Designing a minibinder against a Microbacterium flavin reductase family protein

Let us begin with an arginine. It sits on a loop of our target, a flavin reductase family protein from an unclassified Microbacterium, and acidic side chains from an 85-residue minibinder gather around it. Every structure and every change in binding here comes from computation, not measurement.

The target sequence is: MSAPTLSALPLLDAQALRGAFSRFATGVTIVGFEDQDGIHGLTVNAFTSVSLDPPLLLVSIQKTSRSHERLLQQSFSVSILADTHAAAARSFASKDRAGAPDWDRSGRVPRIADAIGWFECEHWAQYDAGDHTLVIGKITAFGTTEGEPLLFFNGALTGLN

The starting binder is: MNEALMTPEQRAAYRRLQRAEAALREVVRRGGSKAELEAARDELDAAVDAFHDQFMTPELLGTPLGEDAFFYLIRVYIDMGLEPN

Here is the predicted structure of the unmutated complex.
Amino acid sequence: MSAPTLSALPLLDAQALRGAFSRFATGVTIVGFEDQDGIHGLTVNAFTSVSLDPPLLLVSIQKTSRSHERLLQQSFSVSILADTHAAAARSFASKDRAGAPDWDRSGRVPRIADAIGWFECEHWAQYDAGDHTLVIGKITAFGTTEGEPLLFFNGALTGLN
Amino acid sequence: MNEALMTPEQRAAYRRLQRAEAALREVVRRGGSKAELEAARDELDAAVDAFHDQFMTPELLGTPLGEDAFFYLIRVYIDMGLEPN
Repeated sequence: MSAPTLSALPLLDAQALRGAFSRFATGVTIVGFEDQDGIHGLTVNAFTSVSLDPPLLLVSIQKTSRSHERLLQQSFSVSILADTHAAAARSFASKDRAGAPDWDRSGRVPRIADAIGWFECEHWAQYDAGDHTLVIGKITAFGTTEGEPLLFFNGALTGLN
Repeated sequence: MNEALMTPEQRAAYRRLQRAEAALREVVRRGGSKAELEAARDELDAAVDAFHDQFMTPELLGTPLGEDAFFYLIRVYIDMGLEPN
């Protein structure tokens, strides 16, 4: 008697699926932009390089985000976080935190200061993807700095060592 | 998250956050109105604040419960696309 029940076939356990996705180690990014209300940033690990010619990247943006609709109307940055940004991430959890993330405003869009890699983007294409929107960005500027990455694996933040 | 290690207040904040996440996901899934979406986002923000107040404390820093809570909160930020601060 190995036949699955009907309920087992059509429904996937979303929590288990998220757990399975988390086995793929990633970096962590902040997707940043500015509008009439100031600078905004979203925490995103669903980032990939797409193309060198034209220069494209992809971020998958949660429809749950308060900034989802706003981001779709703005040029944006992607900042790859360093392991040292973990202390800043812990400040998310403090009501008395010293302040907002340190933003570098020297380019066309704000980005996270001291990111180990960063990209400034214009929108190239957007695709509806269930509870996310896939956003393809055309890279108009980029840079790197020395540093070790902040990693996300199995539901936890870690470093290379 | 080990609920057996939580005070009643901590458990209430944890369960409120779980409910707020589920409610916002449901609004997105069914294509709810702008008003419903905004209300669910507001409740998630409030639930995150309450969770923060109960778990991101000096007493819990470095403890197993405190570390679990920090990683749980980070997972919520990533899953839901929350803004820093």

That arginine is the target's R66, which forms salt bridges with E38, D42 and D45 on the binder's second helix. The binder's third helix lays hydrophobic side chains against target A89, F92, A93, F152 and L157, and its tail runs beside the target strand bearing G41 and T43. Replacements are always in the binder, and each mutant is compared with the working design, the best so far.

First, the binder is altered by E21M and H52R. Its predicted grip is thereby kept much as it was. Position 21, in the first helix, makes no steady contact with either side chain. In the second helix, H52 rests against target A93 and S94, whereas arginine hydrogen-bonds to the A93 backbone and reaches R97. That brings like charges together, which may offset the new bond. Neither replacement is kept.

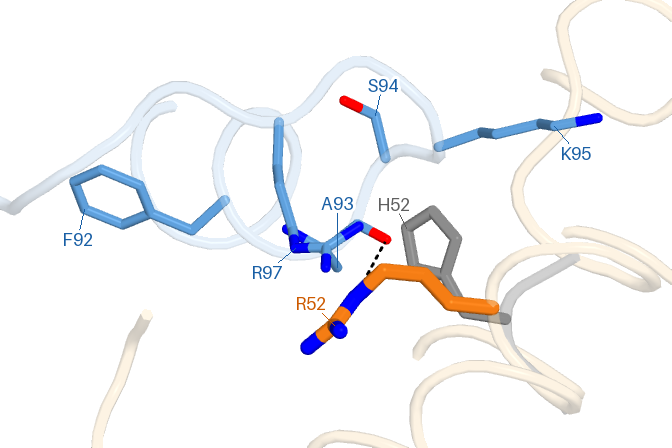
H52R near target A93, S94 and R97, with the old side chain gray, the new one orange and target residues blue. Here and below, any dashes link polar atoms that lie close in one sampled model; some don't hold up in repeat predictions, and the text doesn't count them.

Provided F70Y and M80K are present, the predicted hold loosens sharply. In the third helix, F70 lies against target A89, R90 and L157, but tyrosine keeps only R90. M80 packs against target T64 and makes backbone hydrogen bonds with T64 and S65, while lysine hardly reaches either. Both replacements add polarity where nonpolar side chains were packing, and either could be responsible.

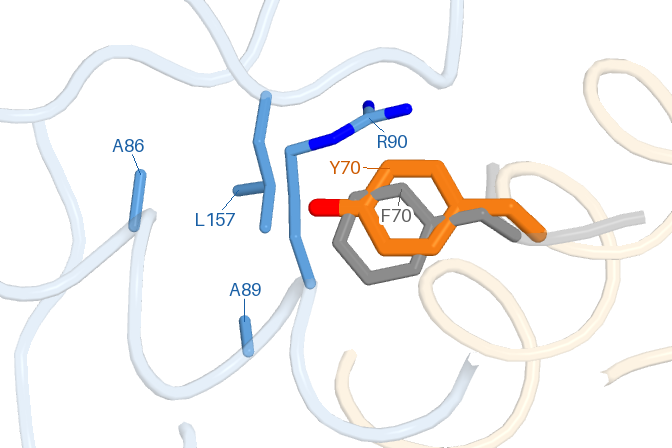
F70Y beside target A89, R90 and L157.

Introduce M56V and what you get is no real shift in predicted binding. Neither side chain at this loop position touches the target steadily, so there is apparently little to gain or lose. The methionine stays.

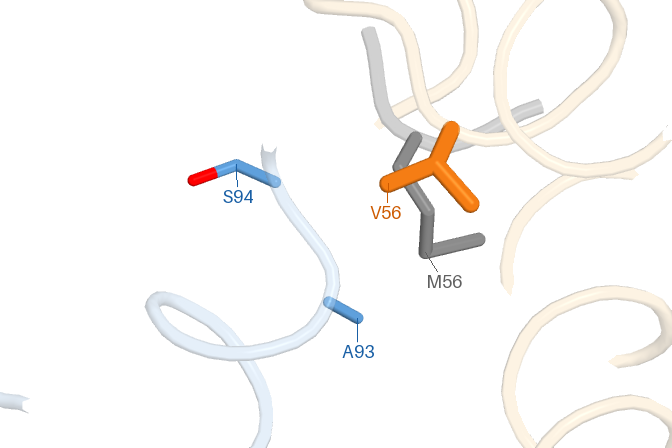
M56V near target A93 and S94.

Carrying N85D, the binder forms a predicted interaction that roughly matches that of the working design. The asparagine at the end of the tail leans on target R97. You might expect aspartate to pair with that arginine, but it only grazes F92, and we keep the asparagine.

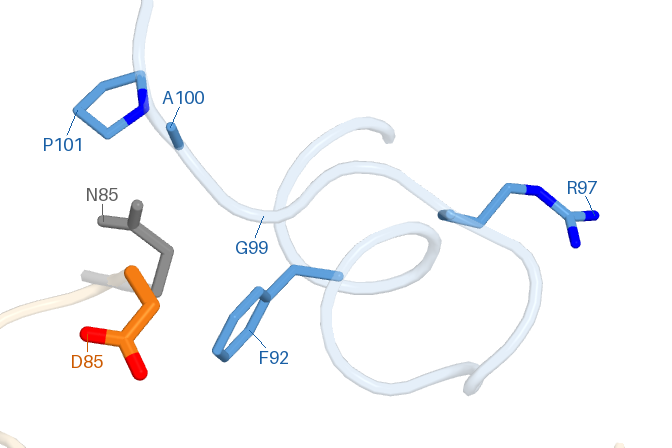
N85D near target F92, R97 and P101.

The binder is next altered by G81A, and its modelled grip is greatly loosened. G81 begins the tail, with a backbone hydrogen bond to target S65. Alanine retains that bond and adds contact with target L42, yet binder M80 loses its own backbone bond to S65, and P84 leaves target G41. A new salt bridge from binder D49 to target R97 does not compensate. The likely lesson is that this turn needs the small size or backbone freedom of glycine.

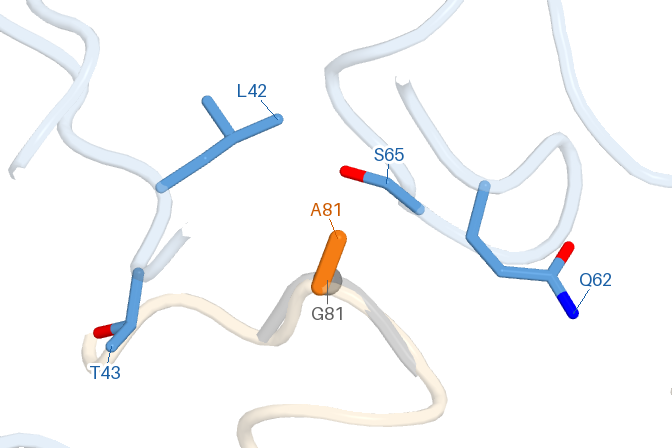
G81A among target L42, T43, Q62 and S65.

With E67R and R75A present in the third helix, the hold is expected to loosen. E67 forms a salt bridge with target R90, which arginine cannot do. R75 lies against the like-charged target R18, and alanine touches F152 instead. The lost salt bridge is a plausible cause, though this mutant cannot separate the two replacements.

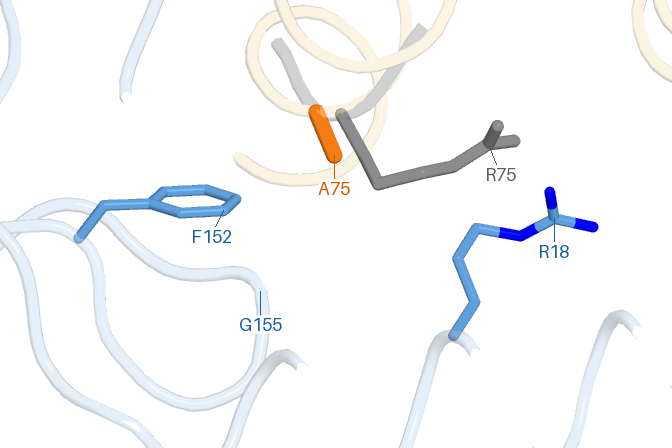
R75A near target R18, F152 and G155.

Introduce E38T and you get essentially no change in computed binding. The second helix gives up the salt bridge from E38 to target R66, and threonine finds no steady partner. Binder D42 and D45 still engage that arginine, which probably makes the glutamate dispensable. With nothing gained, E38 remains.

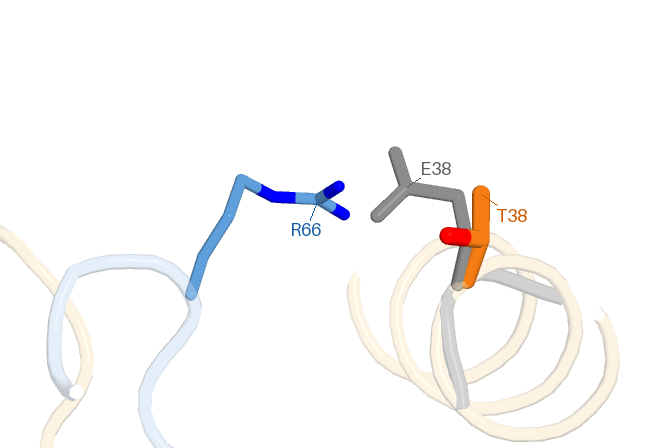
E38T beside target R66.

Carrying N85E, the binder is predicted to interact about as strongly as the working design. Glutamate reaches farther than aspartate, yet only brushes target F92 and R97, where asparagine packed against R97. The end of the tail seems to contribute little, and again we leave it alone.

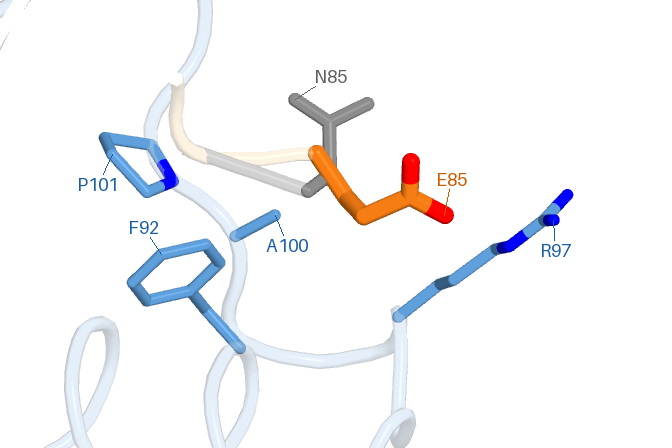
N85E near target F92, R97 and P101.

Now the binder is altered by F70L and L82A, and its predicted grip stays about the same. Leucine at 70 keeps target R90 but loses A89 and L157. In the tail, alanine at 82 loses the backbone hydrogen bond to target T43. The contacts do not explain why such losses are tolerated. Since tyrosine shed the same partners at 70, the earlier drop may owe more to M80K or to the tyrosine's hydroxyl. Neither replacement goes forward.

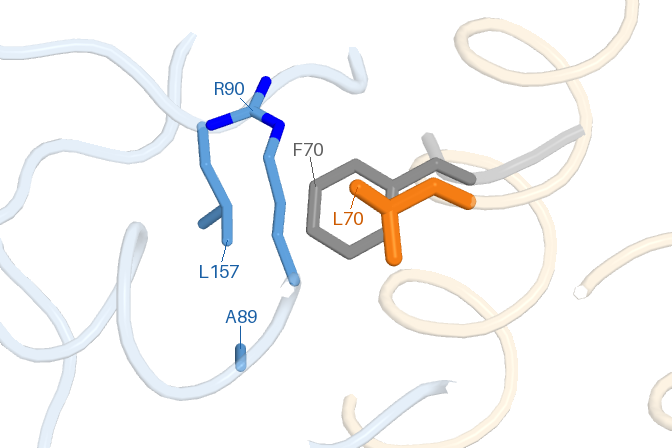
F70L beside target A89, R90 and L157.

Provided F71V is present, the modelled hold remains roughly level. F71, in the third helix, covers target A156 and L157, and the smaller valine reaches only A156. Binder L73 and Y77 also lose contact with target A93 and F92. The large ring appears optional, although the working design retains it.

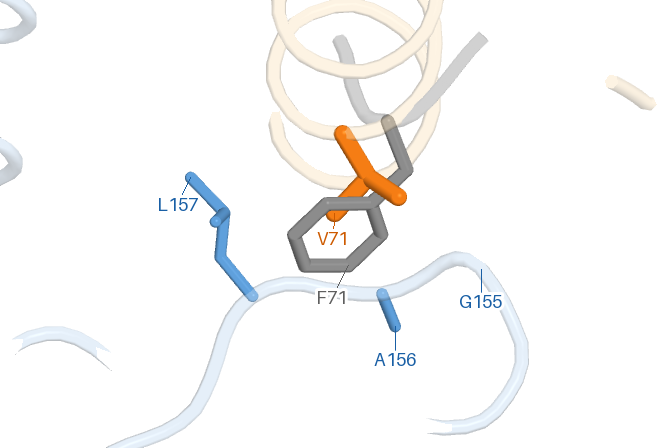
F71V near target G155, A156 and L157.

Introduce R75Q and what you get is no clear shift in predicted binding. Glutamine still lies against target R18, without the repulsion, and also touches F152. It is not adopted, but it shows that this positive charge can go at little cost, pointing toward E67R as the likelier problem in the earlier pair.

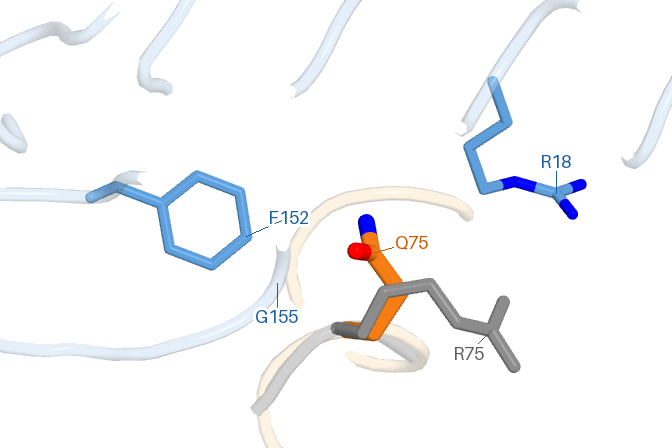
R75Q near target R18, F152 and G155.

Carrying L61E and P84L, the binder forms a predicted interaction that is stronger than that of the working design. Loop position 61 has no steady contact before or after. In the tail, P84 packs against target G41, F92 and P101, while leucine packs against I30 and G41 and makes a backbone hydrogen bond with G41. Proline lacks the amide hydrogen that other residues can offer a strand, so P84L is the more plausible contributor, though it is not tested alone. Both replacements enter the working design.

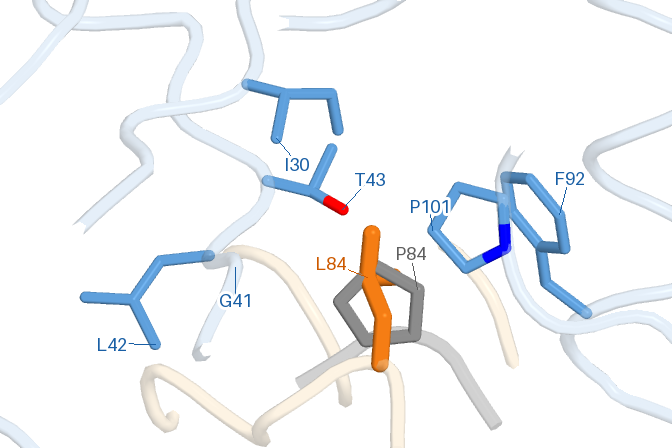
P84L among target I30, G41, F92 and P101.

On this background, the binder is altered by H52R alone. Its predicted grip is thereby tightened. Histidine here touches target A93, S94 and K95 and hydrogen-bonds to their backbone. Arginine keeps the A93 bond and packs against A93, S94 and R97, despite the like charge. Binder M56 now meets target S94 and forms a backbone bond with K95, and binder Y77 regains target F92. Arginine may help this whole stretch settle against the target. Our first mutant had the same replacement without a gain, so the benefit seems to depend on context, whether the new background or the absence of E21M. We carry H52R forward.

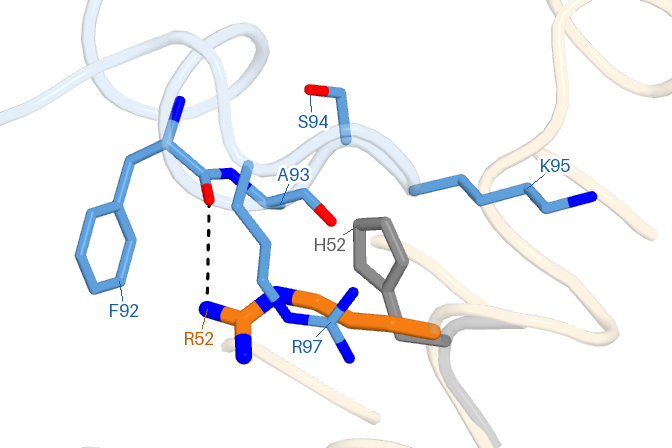
H52R beside target A93, S94, K95 and R97.

With R25Y present, the hold is expected to stay much the same. R25, in the first helix, sits near the like-charged target R18. Tyrosine removes that repulsion but only skims target R18, T64 and D131. The position seems peripheral, and arginine stays.

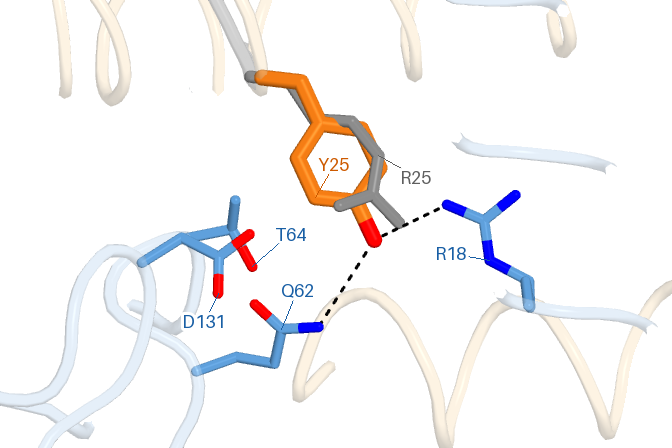
R25Y near target R18, T64 and D131.

Introduce F71N and you get little difference in computed binding. Like valine, asparagine keeps target A156 and lets go of L157. Even a small polar residue is tolerated, suggesting that position 71 bears little of the load. We keep phenylalanine.

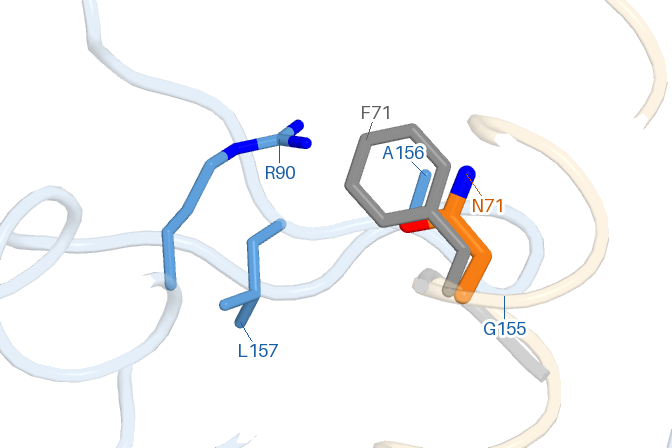
F71N near target G155, A156 and L157.

Carrying R52E and E67D, the binder forms a predicted interaction that is weaker than that of the working design. Aspartate at 67 preserves the salt bridge to target R90. Glutamate at 52, however, scarcely touches target A93, losing the hydrogen bond and the packing against S94 and R97, and binder M56 loses its contacts with S94 and K95. Position 52 is thus the likelier culprit. Although target R97 is close, an opposite charge apparently cannot stand in for arginine's reach and hydrogen bonding.

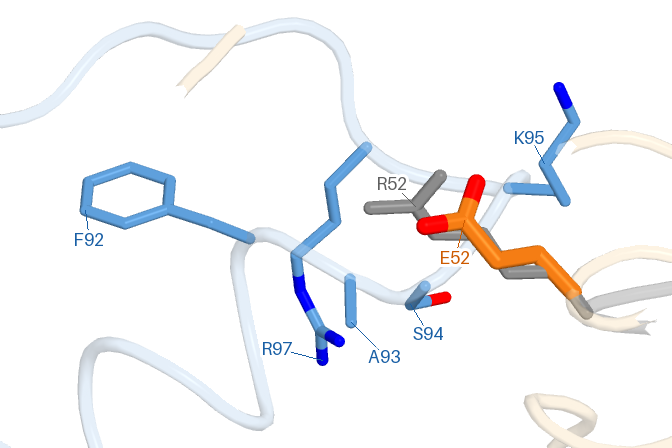
R52E beside target A93, S94, K95 and R97.

The binder is altered by I78K and L82E, and its predicted grip is severely loosened. In the working design, I78 of the third helix packs against target T43 and F152, while L82 lies only loosely by target G41, L42 and T43. The mutant cannot be placed on the target with confidence, so its contacts are unknown. Burying charge at a largely nonpolar surface could explain the result, but we cannot assign it to either replacement.

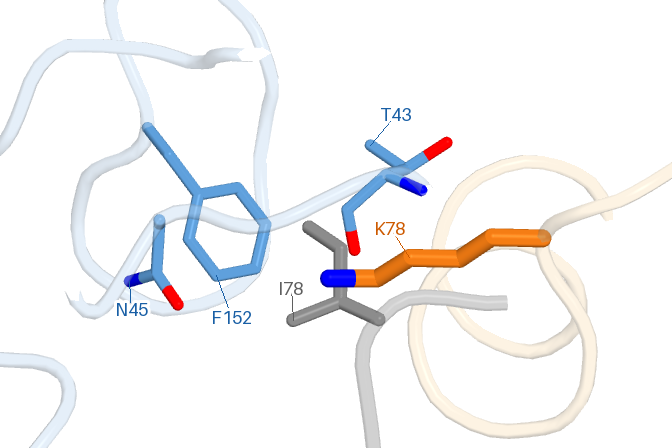
I78K near target T43, N45 and F152, with the mutant laid onto the working design's pose.

The best design overall therefore carries H52R, L61E and P84L. It is predicted to bind far better than the starting binder, with a confidently modelled interface.

Its sequence is: MNEALMTPEQRAAYRRLQRAEAALREVVRRGGSKAELEAARDELDAAVDAFRDQFMTPELEGTPLGEDAFFYLIRVYIDMGLELN

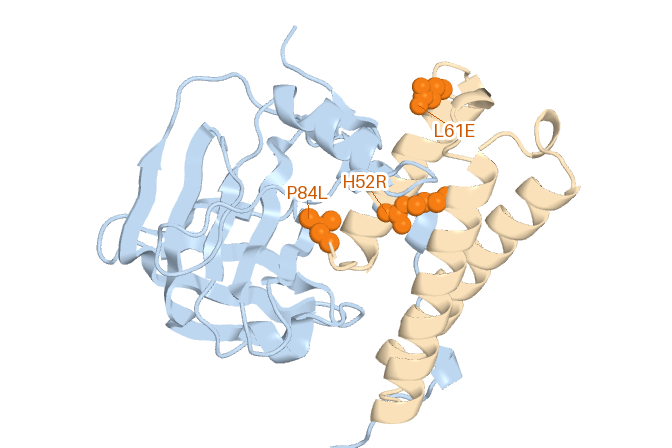
The final complex, with the target pale blue, the binder pale orange and the side chains changed by H52R, L61E and P84L as orange spheres.

So what does this target want? The predictions favor a binder that fits closely along its exposed backbone. That means glycine at binder position 81, by target S65; leucine at 84, with its backbone bonded to target G41; and, in this final background, arginine at 52, bonded to target A93. They also favor keeping nonpolar side chains at binder positions 78 and 80, against target F152 and T64, and an acid at 67 facing target R90, although that evidence comes from paired replacements.

Around target R66, the modelled interface retains binder D42 and D45, with neighboring R41 bonded to the backbone of the same loop. These are never varied, so their importance is inferred from contacts alone. Binder positions 25, 38, 71, 75 and 85 look forgiving, and 70 accepts leucine alongside L82A. What the predictions discourage is even a methyl group at 81 and, with less certainty about individual blame, new charges at 78, 80 or 82, or reversed charges at 52 and 67.